Q: How does a small protein grip a site that mixes an exposed strand, nonpolar patches and loops full of charge? The target is a replication protein from Bacilli, and the binder is a 63-residue minibinder.

Target: MTSRKTKDERTRNWTFVVYPESAPENWREFLDELHVPWVESPLHDKDVNPDGELKKPHWHVLIMFSGKKTYDQIREITQKIRSPNPQKCANAKGMVRYFAHMDNPEKFQYAKSDIIAHGGAEIASYLSVTSAERYELIREMMSLVLLQSFKSTIK

Starting binder: MDLEDIFELAEEEFDNKEALREFVIREGKRRGYKAYYDEDDPNMVHLEDEKGIVFAVPLGDVQ

A: It has to give those polar groups partners in place of water while fitting the surface between them. The starting binder, our first lead, pairs its third strand with the backbone of target K88 and A90. All structures and effects on binding described here are computed predictions, not laboratory measurements.

Q: What happens with D49→E + F55→D?

A: Binder D49, in strand 2, lies against target K7 and near the like charge of target E9, while F55, in strand 3, rests on target K88. The pair is expected to reduce affinity. No reliable pose emerges, perhaps because aspartate cannot replace the ring's nonpolar contact, though either substitution could be responsible.

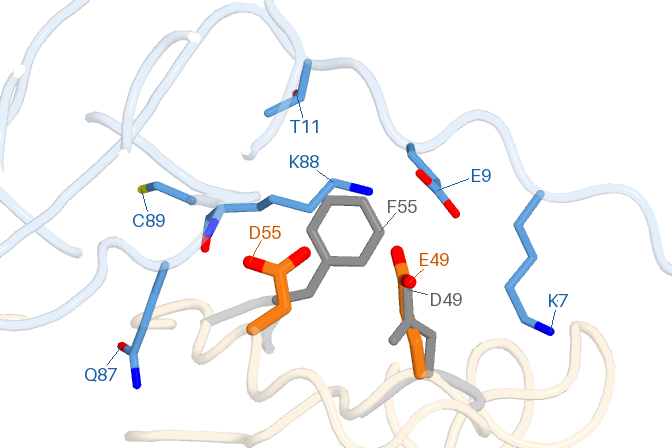
D49→E + F55→D is overlaid on the earlier pose near target K7, E9 and K88, with old side chains gray, new ones orange and target residues blue. Throughout, dashed lines are the polar contacts of just the one model drawn; the text counts only contacts that most of the models share.

Q: And E18→D?

A: Binder E18 sits in helix 2 without a consistent target contact. Shortening it is predicted to be harmful, and the binder's placement becomes uncertain. Contacts do not explain this, although aspartate generally suits helices less well than glutamate.

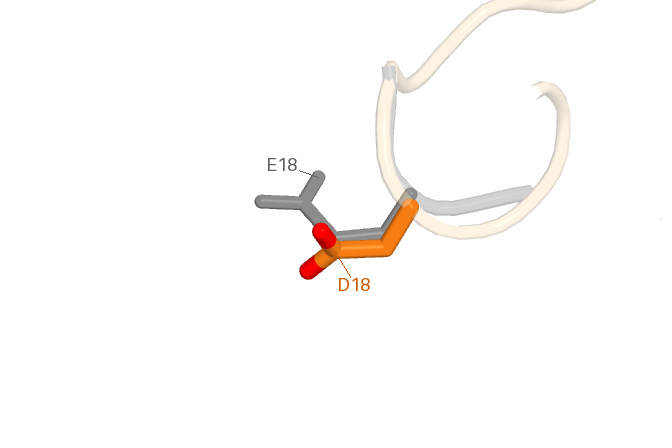
E18→D is overlaid on the earlier pose, with no target residue close enough to draw.

Q: What about F55→V?

A: This removes the binder ring that lies on target K88, and is expected to reduce affinity. The candidate has no dependable pose. Valine suits strands but may be too short to cover the lysine's hydrocarbon stem.

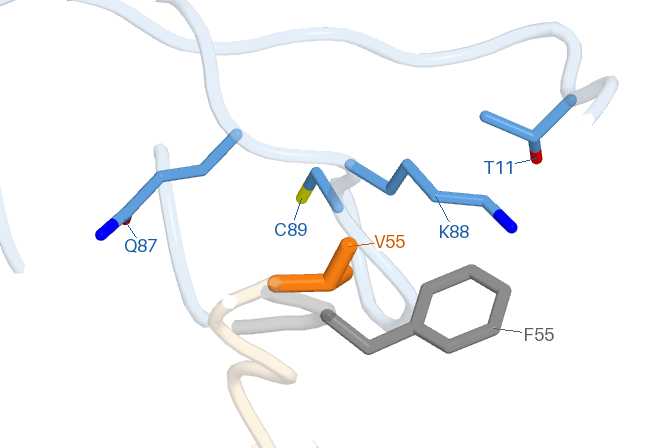
F55→V is overlaid on the earlier pose beside target T11, Q87, K88 and C89.

Q: What does K51→D + I53→T do?

A: Binder K51, in a loop, forms a salt bridge with target E9, and I53, in strand 3, contacts target Y71 and K88. Together the substitutions are predicted to be harmful. The complex is poorly defined, plausibly because an acid now faces an acid and threonine offers less nonpolar surface.

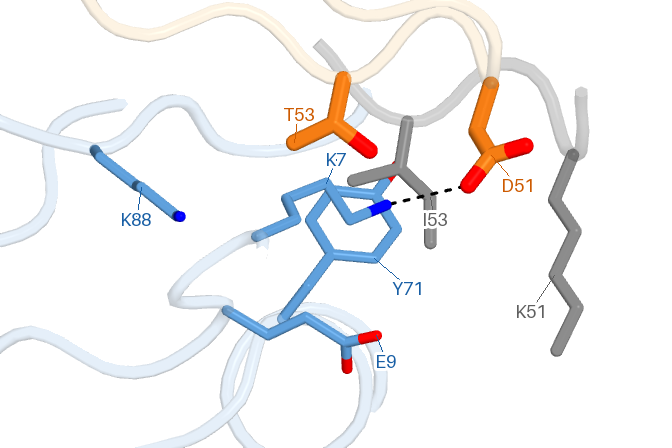
K51→D + I53→T appears with target K7, E9, Y71 and K88.

Q: How does F55→M fare?

A: Replacing the binder ring that rests on target K88 with methionine is expected to enhance affinity greatly, and the candidate becomes the current lead. M55 touches both K88 and A90 of the target, while contacts around binder D40 and D41 rearrange. A long, flexible, nonpolar chain probably follows this surface better than a rigid ring or a short branch.

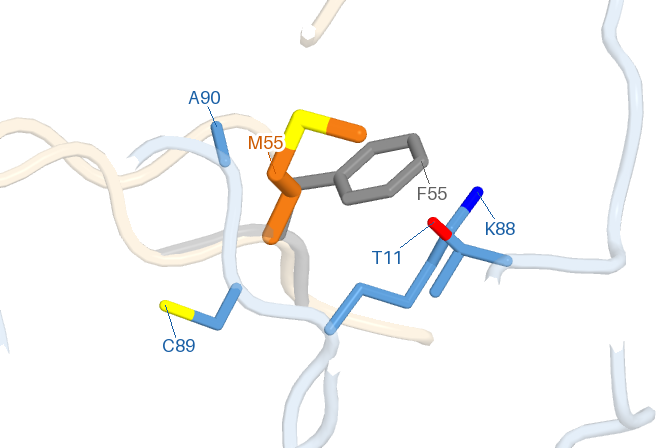
F55→M is shown beside target T11, K88, C89 and A90.

Q: What of D41→L + V54→E?

A: Binder loop residue D41 hydrogen-bonds to target N104 and pairs with target K107, close to the target's acidic E106. Binder V54, in strand 3, touches target Q87 and bonds to the K88 backbone. Affinity is expected to be sharply reduced, and no convincing pose remains. Lost polar partners or a new charge in the paired strand could each contribute.

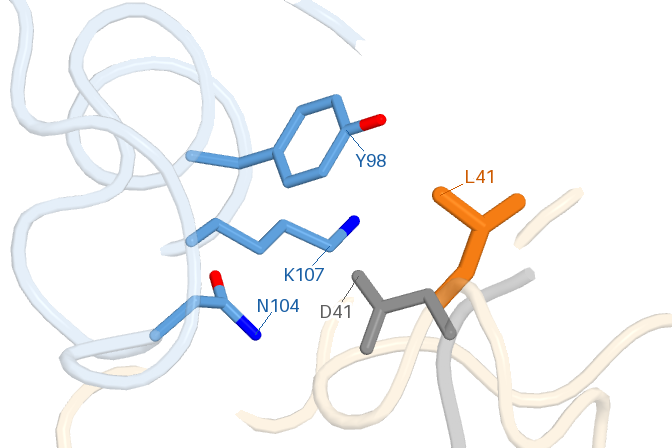
D41→L is overlaid on the earlier pose near target Y98, N104 and K107.

Q: And E4→L?

A: Binder E4, in helix 1, hydrogen-bonds to target T11 and touches target A90. The substitution is predicted to be harmful. Leucine reaches both residues but cannot make that hydrogen bond, which may be the cost. Binder I53 also loses contact with target K88.

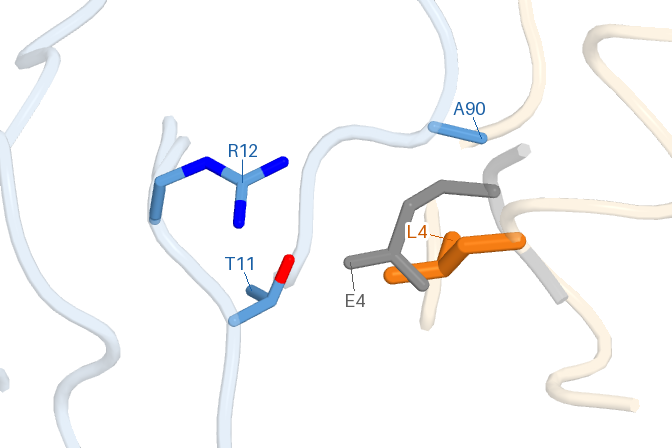
E4→L appears with target T11, R12 and A90.

Q: How about D2→R + P58→S?

A: Binder D2, in a loop, forms a salt bridge with target K68 near target D8. Binder P58, in strand 3, nestles against target N91, G94 and M95, with a backbone hydrogen bond to N91. This candidate is predicted to be very harmful and cannot be placed reliably. Arginine may repel K68, and serine may fill the proline's space poorly, but their effects are not separated.

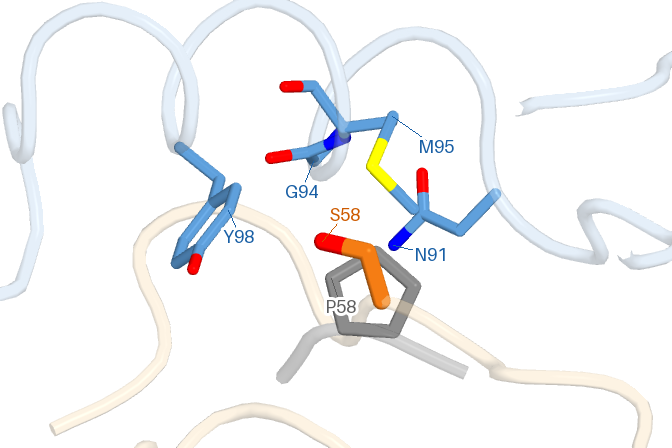
P58→S is overlaid on the earlier pose beside target N91, G94, M95 and Y98.

Q: What follows from M44→I?

A: Binder M44, in strand 2, lies against target M95 and Y98. The change is predicted to be harmless but no improvement, so the current lead keeps methionine. Isoleucine retains only Y98, suggesting that the M95 contact from here is dispensable.

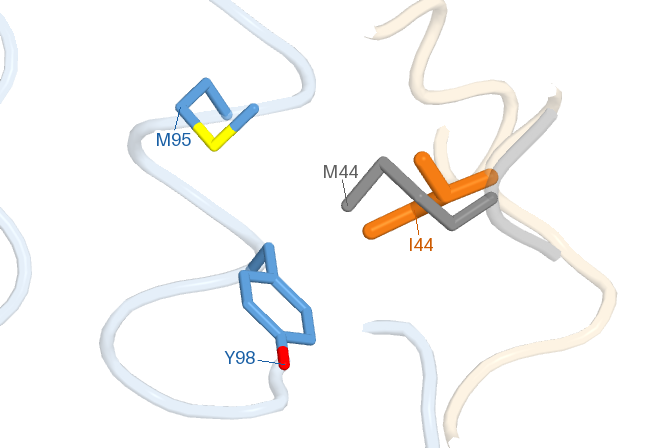
M44→I is shown with target M95 and Y98.

Q: And M55→D + G60→S?

A: Binder M55 covers target K88 and A90, while loop residue G60 only grazes target D103. The pair is expected to reduce affinity severely, leaving no trustworthy pose. That fits a need for nonpolar contact at position 55, although serine may also disturb the loop.

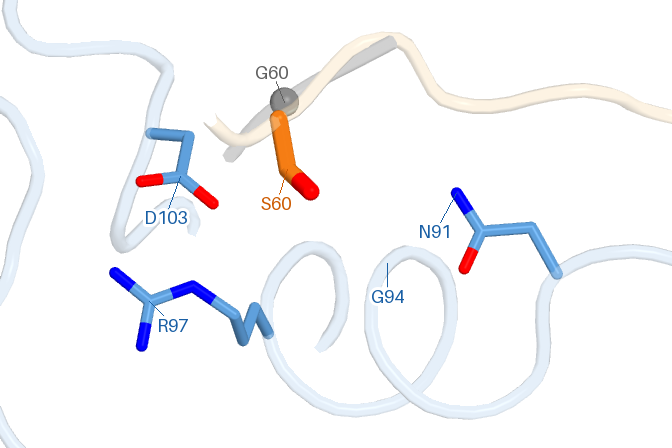
G60→S appears near target N91, G94, R97 and D103.

Q: What happens with A56→L?

A: Binder A56, in strand 3, makes backbone hydrogen bonds with target K88 and A90. Leucine is predicted to be helpful and joins the current lead. It keeps those bonds and reaches target Q87 and M95. The added packing may explain the gain, although binder D41 loses its salt bridge to target K107.

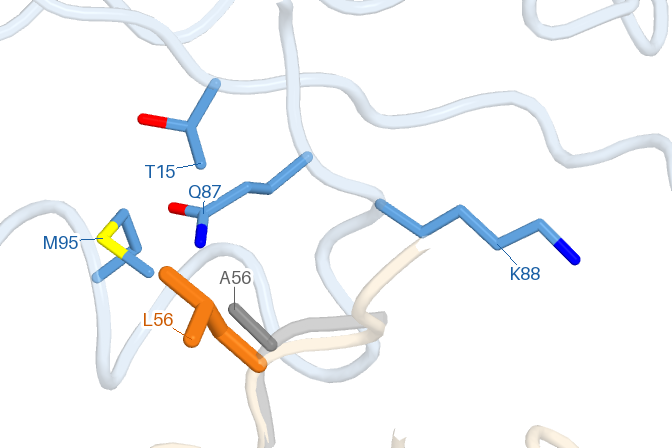
A56→L is shown among target T15, Q87, K88 and M95.

Q: How does E13→I compare?

A: Binder E13, in helix 1, has no lasting target partner. The substitution is expected to reduce affinity. Isoleucine meets target I138 and M141, the pose shifts, and binder V54 loses its packing against target Q87. A stray nonpolar patch may draw the binder away from its better fit.

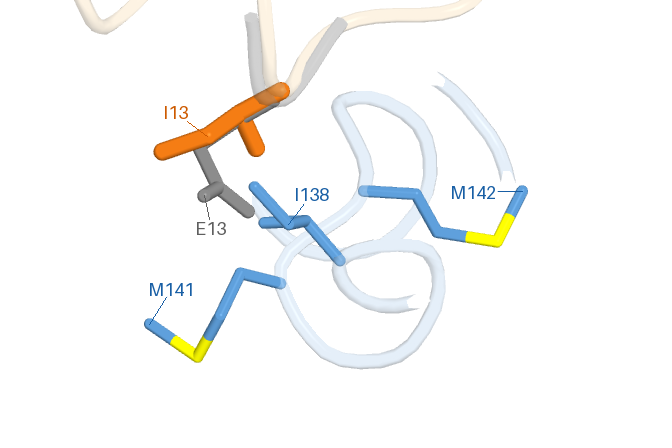
E13→I appears near target I138, M141 and M142, with the old binder overlaid on the new pose.

Q: What about R31→Y + D40→Q?

A: Binder R31, in helix 2, brushes target T6 and K7, and loop residue D40 forms a salt bridge with target K55. The pair is expected to enhance affinity, and both are carried forward. Y31 rests on target K5, while Q40 touches target P50 and hydrogen-bonds to target K55 and the V48 backbone. Either these contacts or the removal of a positive charge near lysines could help.

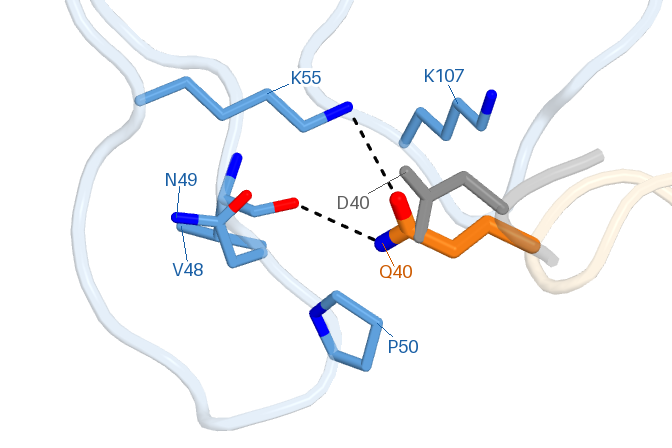
D40→Q is shown with target V48, N49, P50, K55 and K107.

Q: And D41→Y + L56→S?

A: Binder D41 hydrogen-bonds to target N104, and L56 contacts target Q87 and M95 from the paired strand. This combination is predicted to be very harmful, with no credible pose. Tyrosine may crowd the loop, or polar serine may suit the strand poorly.

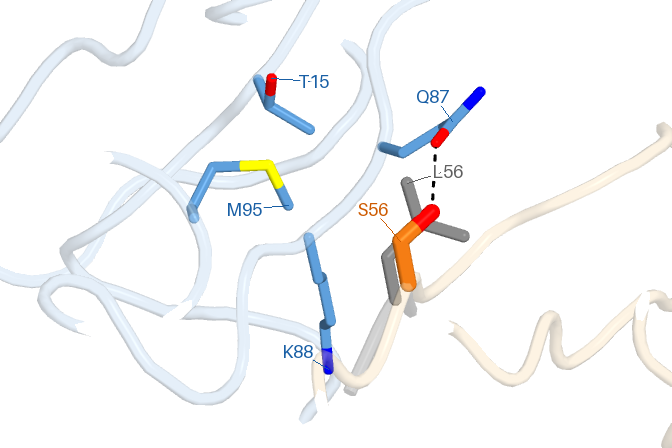
L56→S appears among target T15, Q87, K88 and M95.

Q: What happens with E4→K?

A: Binder E4 still bonds to target T11 and touches target A90. Reversing its charge is expected to reduce affinity greatly. Lysine keeps only the A90 contact, and binder P58 loses its backbone hydrogen bond to target N91. Like leucine, lysine gives up the T11 bond, and repulsion from target K88 may add to the penalty.

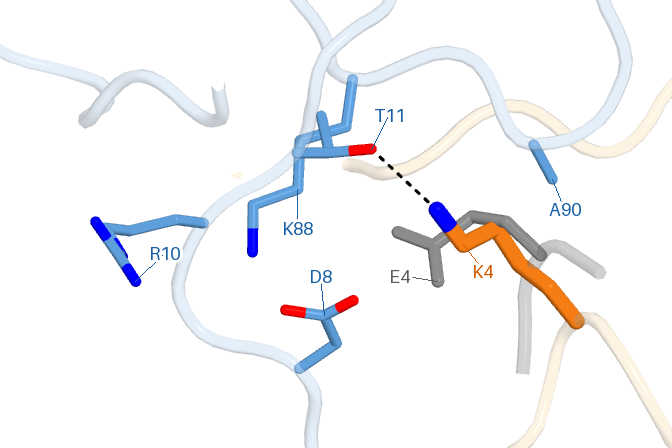
E4→K is shown near target D8, R10, T11, K88 and A90.

Q: How about L56→A?

A: This trims the binder side chain that reaches target Q87 and M95. It is predicted to be harmless, with no gain, so leucine stays. The backbone bonds persist, binder E4 gains a salt bridge to target K88, and binder D41 switches from target N104 to Y98. These adjustments may compensate, so leucine's earlier advantage seems to depend on context.

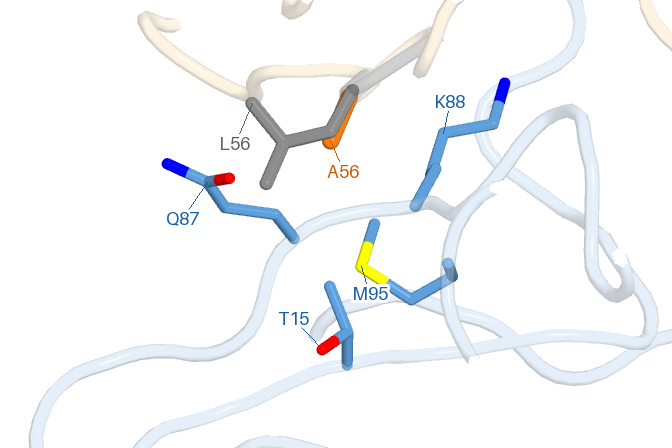
L56→A appears with target T15, Q87, K88 and M95.

Q: And D5→E?

A: Binder D5, in helix 1, forms a salt bridge with target R12. Affinity is expected to stay about the same, and the current lead is unchanged. Glutamate finds no regular partner, suggesting that this bridge contributes little.

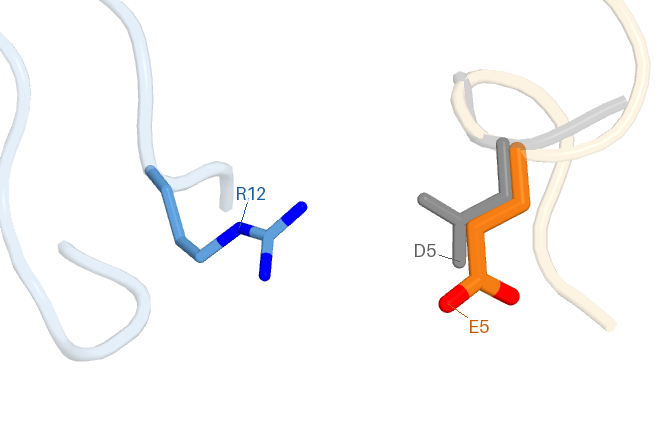
D5→E is shown beside target R12.

Q: What does E11→S + L56→I do?

A: Binder E11, in helix 1, hydrogen-bonds to target N91, while L56 touches target Q87 and M95. The pair is predicted to be helpful and enters the current lead. S11 scarcely reaches N91, and I56 keeps Q87 and the backbone bonds. Binder E4 and E12 gain salt bridges to target K88 and K93 respectively, and binder Y31 gains a backbone hydrogen bond to target K7. Isoleucine's preference for strands may contribute, but neither substitution is isolated.

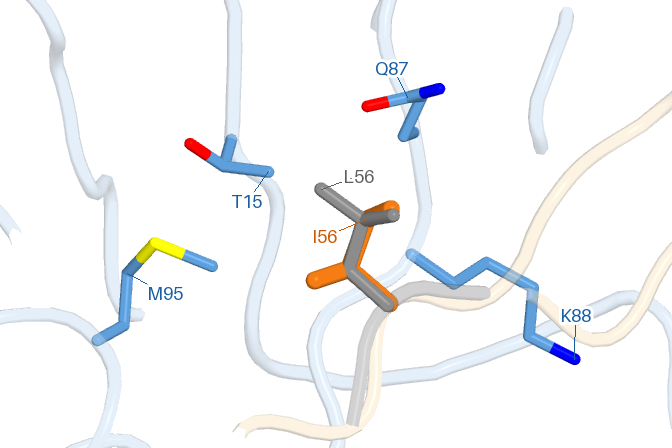
L56→I appears among target T15, Q87, K88 and M95.

Q: What about P42→N + M55→Q?

A: Binder P42, in a loop, has no persistent target contact, and M55 lies on target K88 and A90. The candidate is expected to reduce affinity markedly. N42 skims target E106 and Q55 keeps both of methionine's partners, while binder D61 loses a salt bridge to target K93. Burying a polar amide or loosening the loop could be responsible.

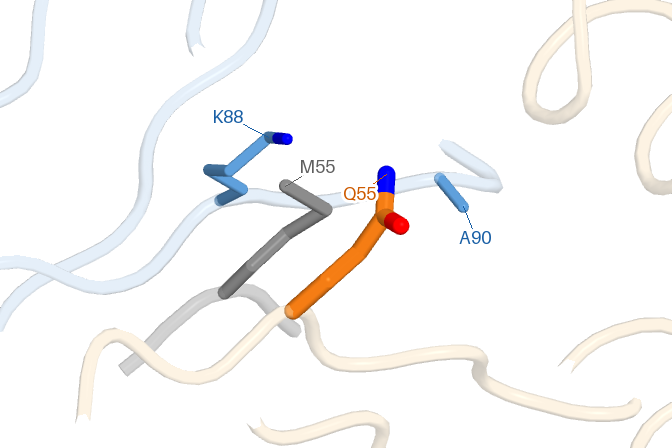
M55→Q is shown with target K88 and A90.

Q: Which design comes out best overall?

A: The one carrying E11→S + R31→Y + D40→Q + F55→M + A56→I. Its interface is modelled with confidence, and together these substitutions are expected to enhance affinity greatly over the start.

Final binder: MDLEDIFELASEEFDNKEALREFVIREGKRYGYKAYYDEQDPNMVHLEDEKGIVMIVPLGDVQ

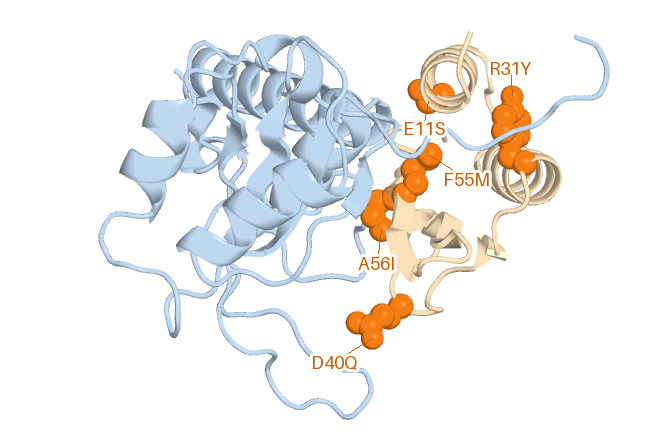
The whole final complex shows the target in pale blue, the binder in pale orange and side chains that differ from the start as orange spheres.

Q: So what does this target want from a binder?

A: The predictions favor a largely nonpolar strand at binder positions 53 to 58, paired with the backbone of target K88 and A90. Methionine at 55 has the clearest support. Position 56 accepts alanine, leucine or isoleucine, and 44 accepts methionine or isoleucine against target Y98.

Around that core, they favor glutamate at binder position 4, facing target T11 and K88. Tyrosine at 31 and glutamine at 40 are favored as a pair. The best design also keeps binder D2, D41 and K51 opposite target K68, K107 and E9, though each is changed only alongside another substitution.

The predictions argue against valine at 55, leucine or lysine at 4, and isoleucine at 13. Every candidate that puts a polar residue into the paired strand also fares worse, always with a second substitution present. Even a conservative change away from the interface, such as E18→D, can carry a predicted cost.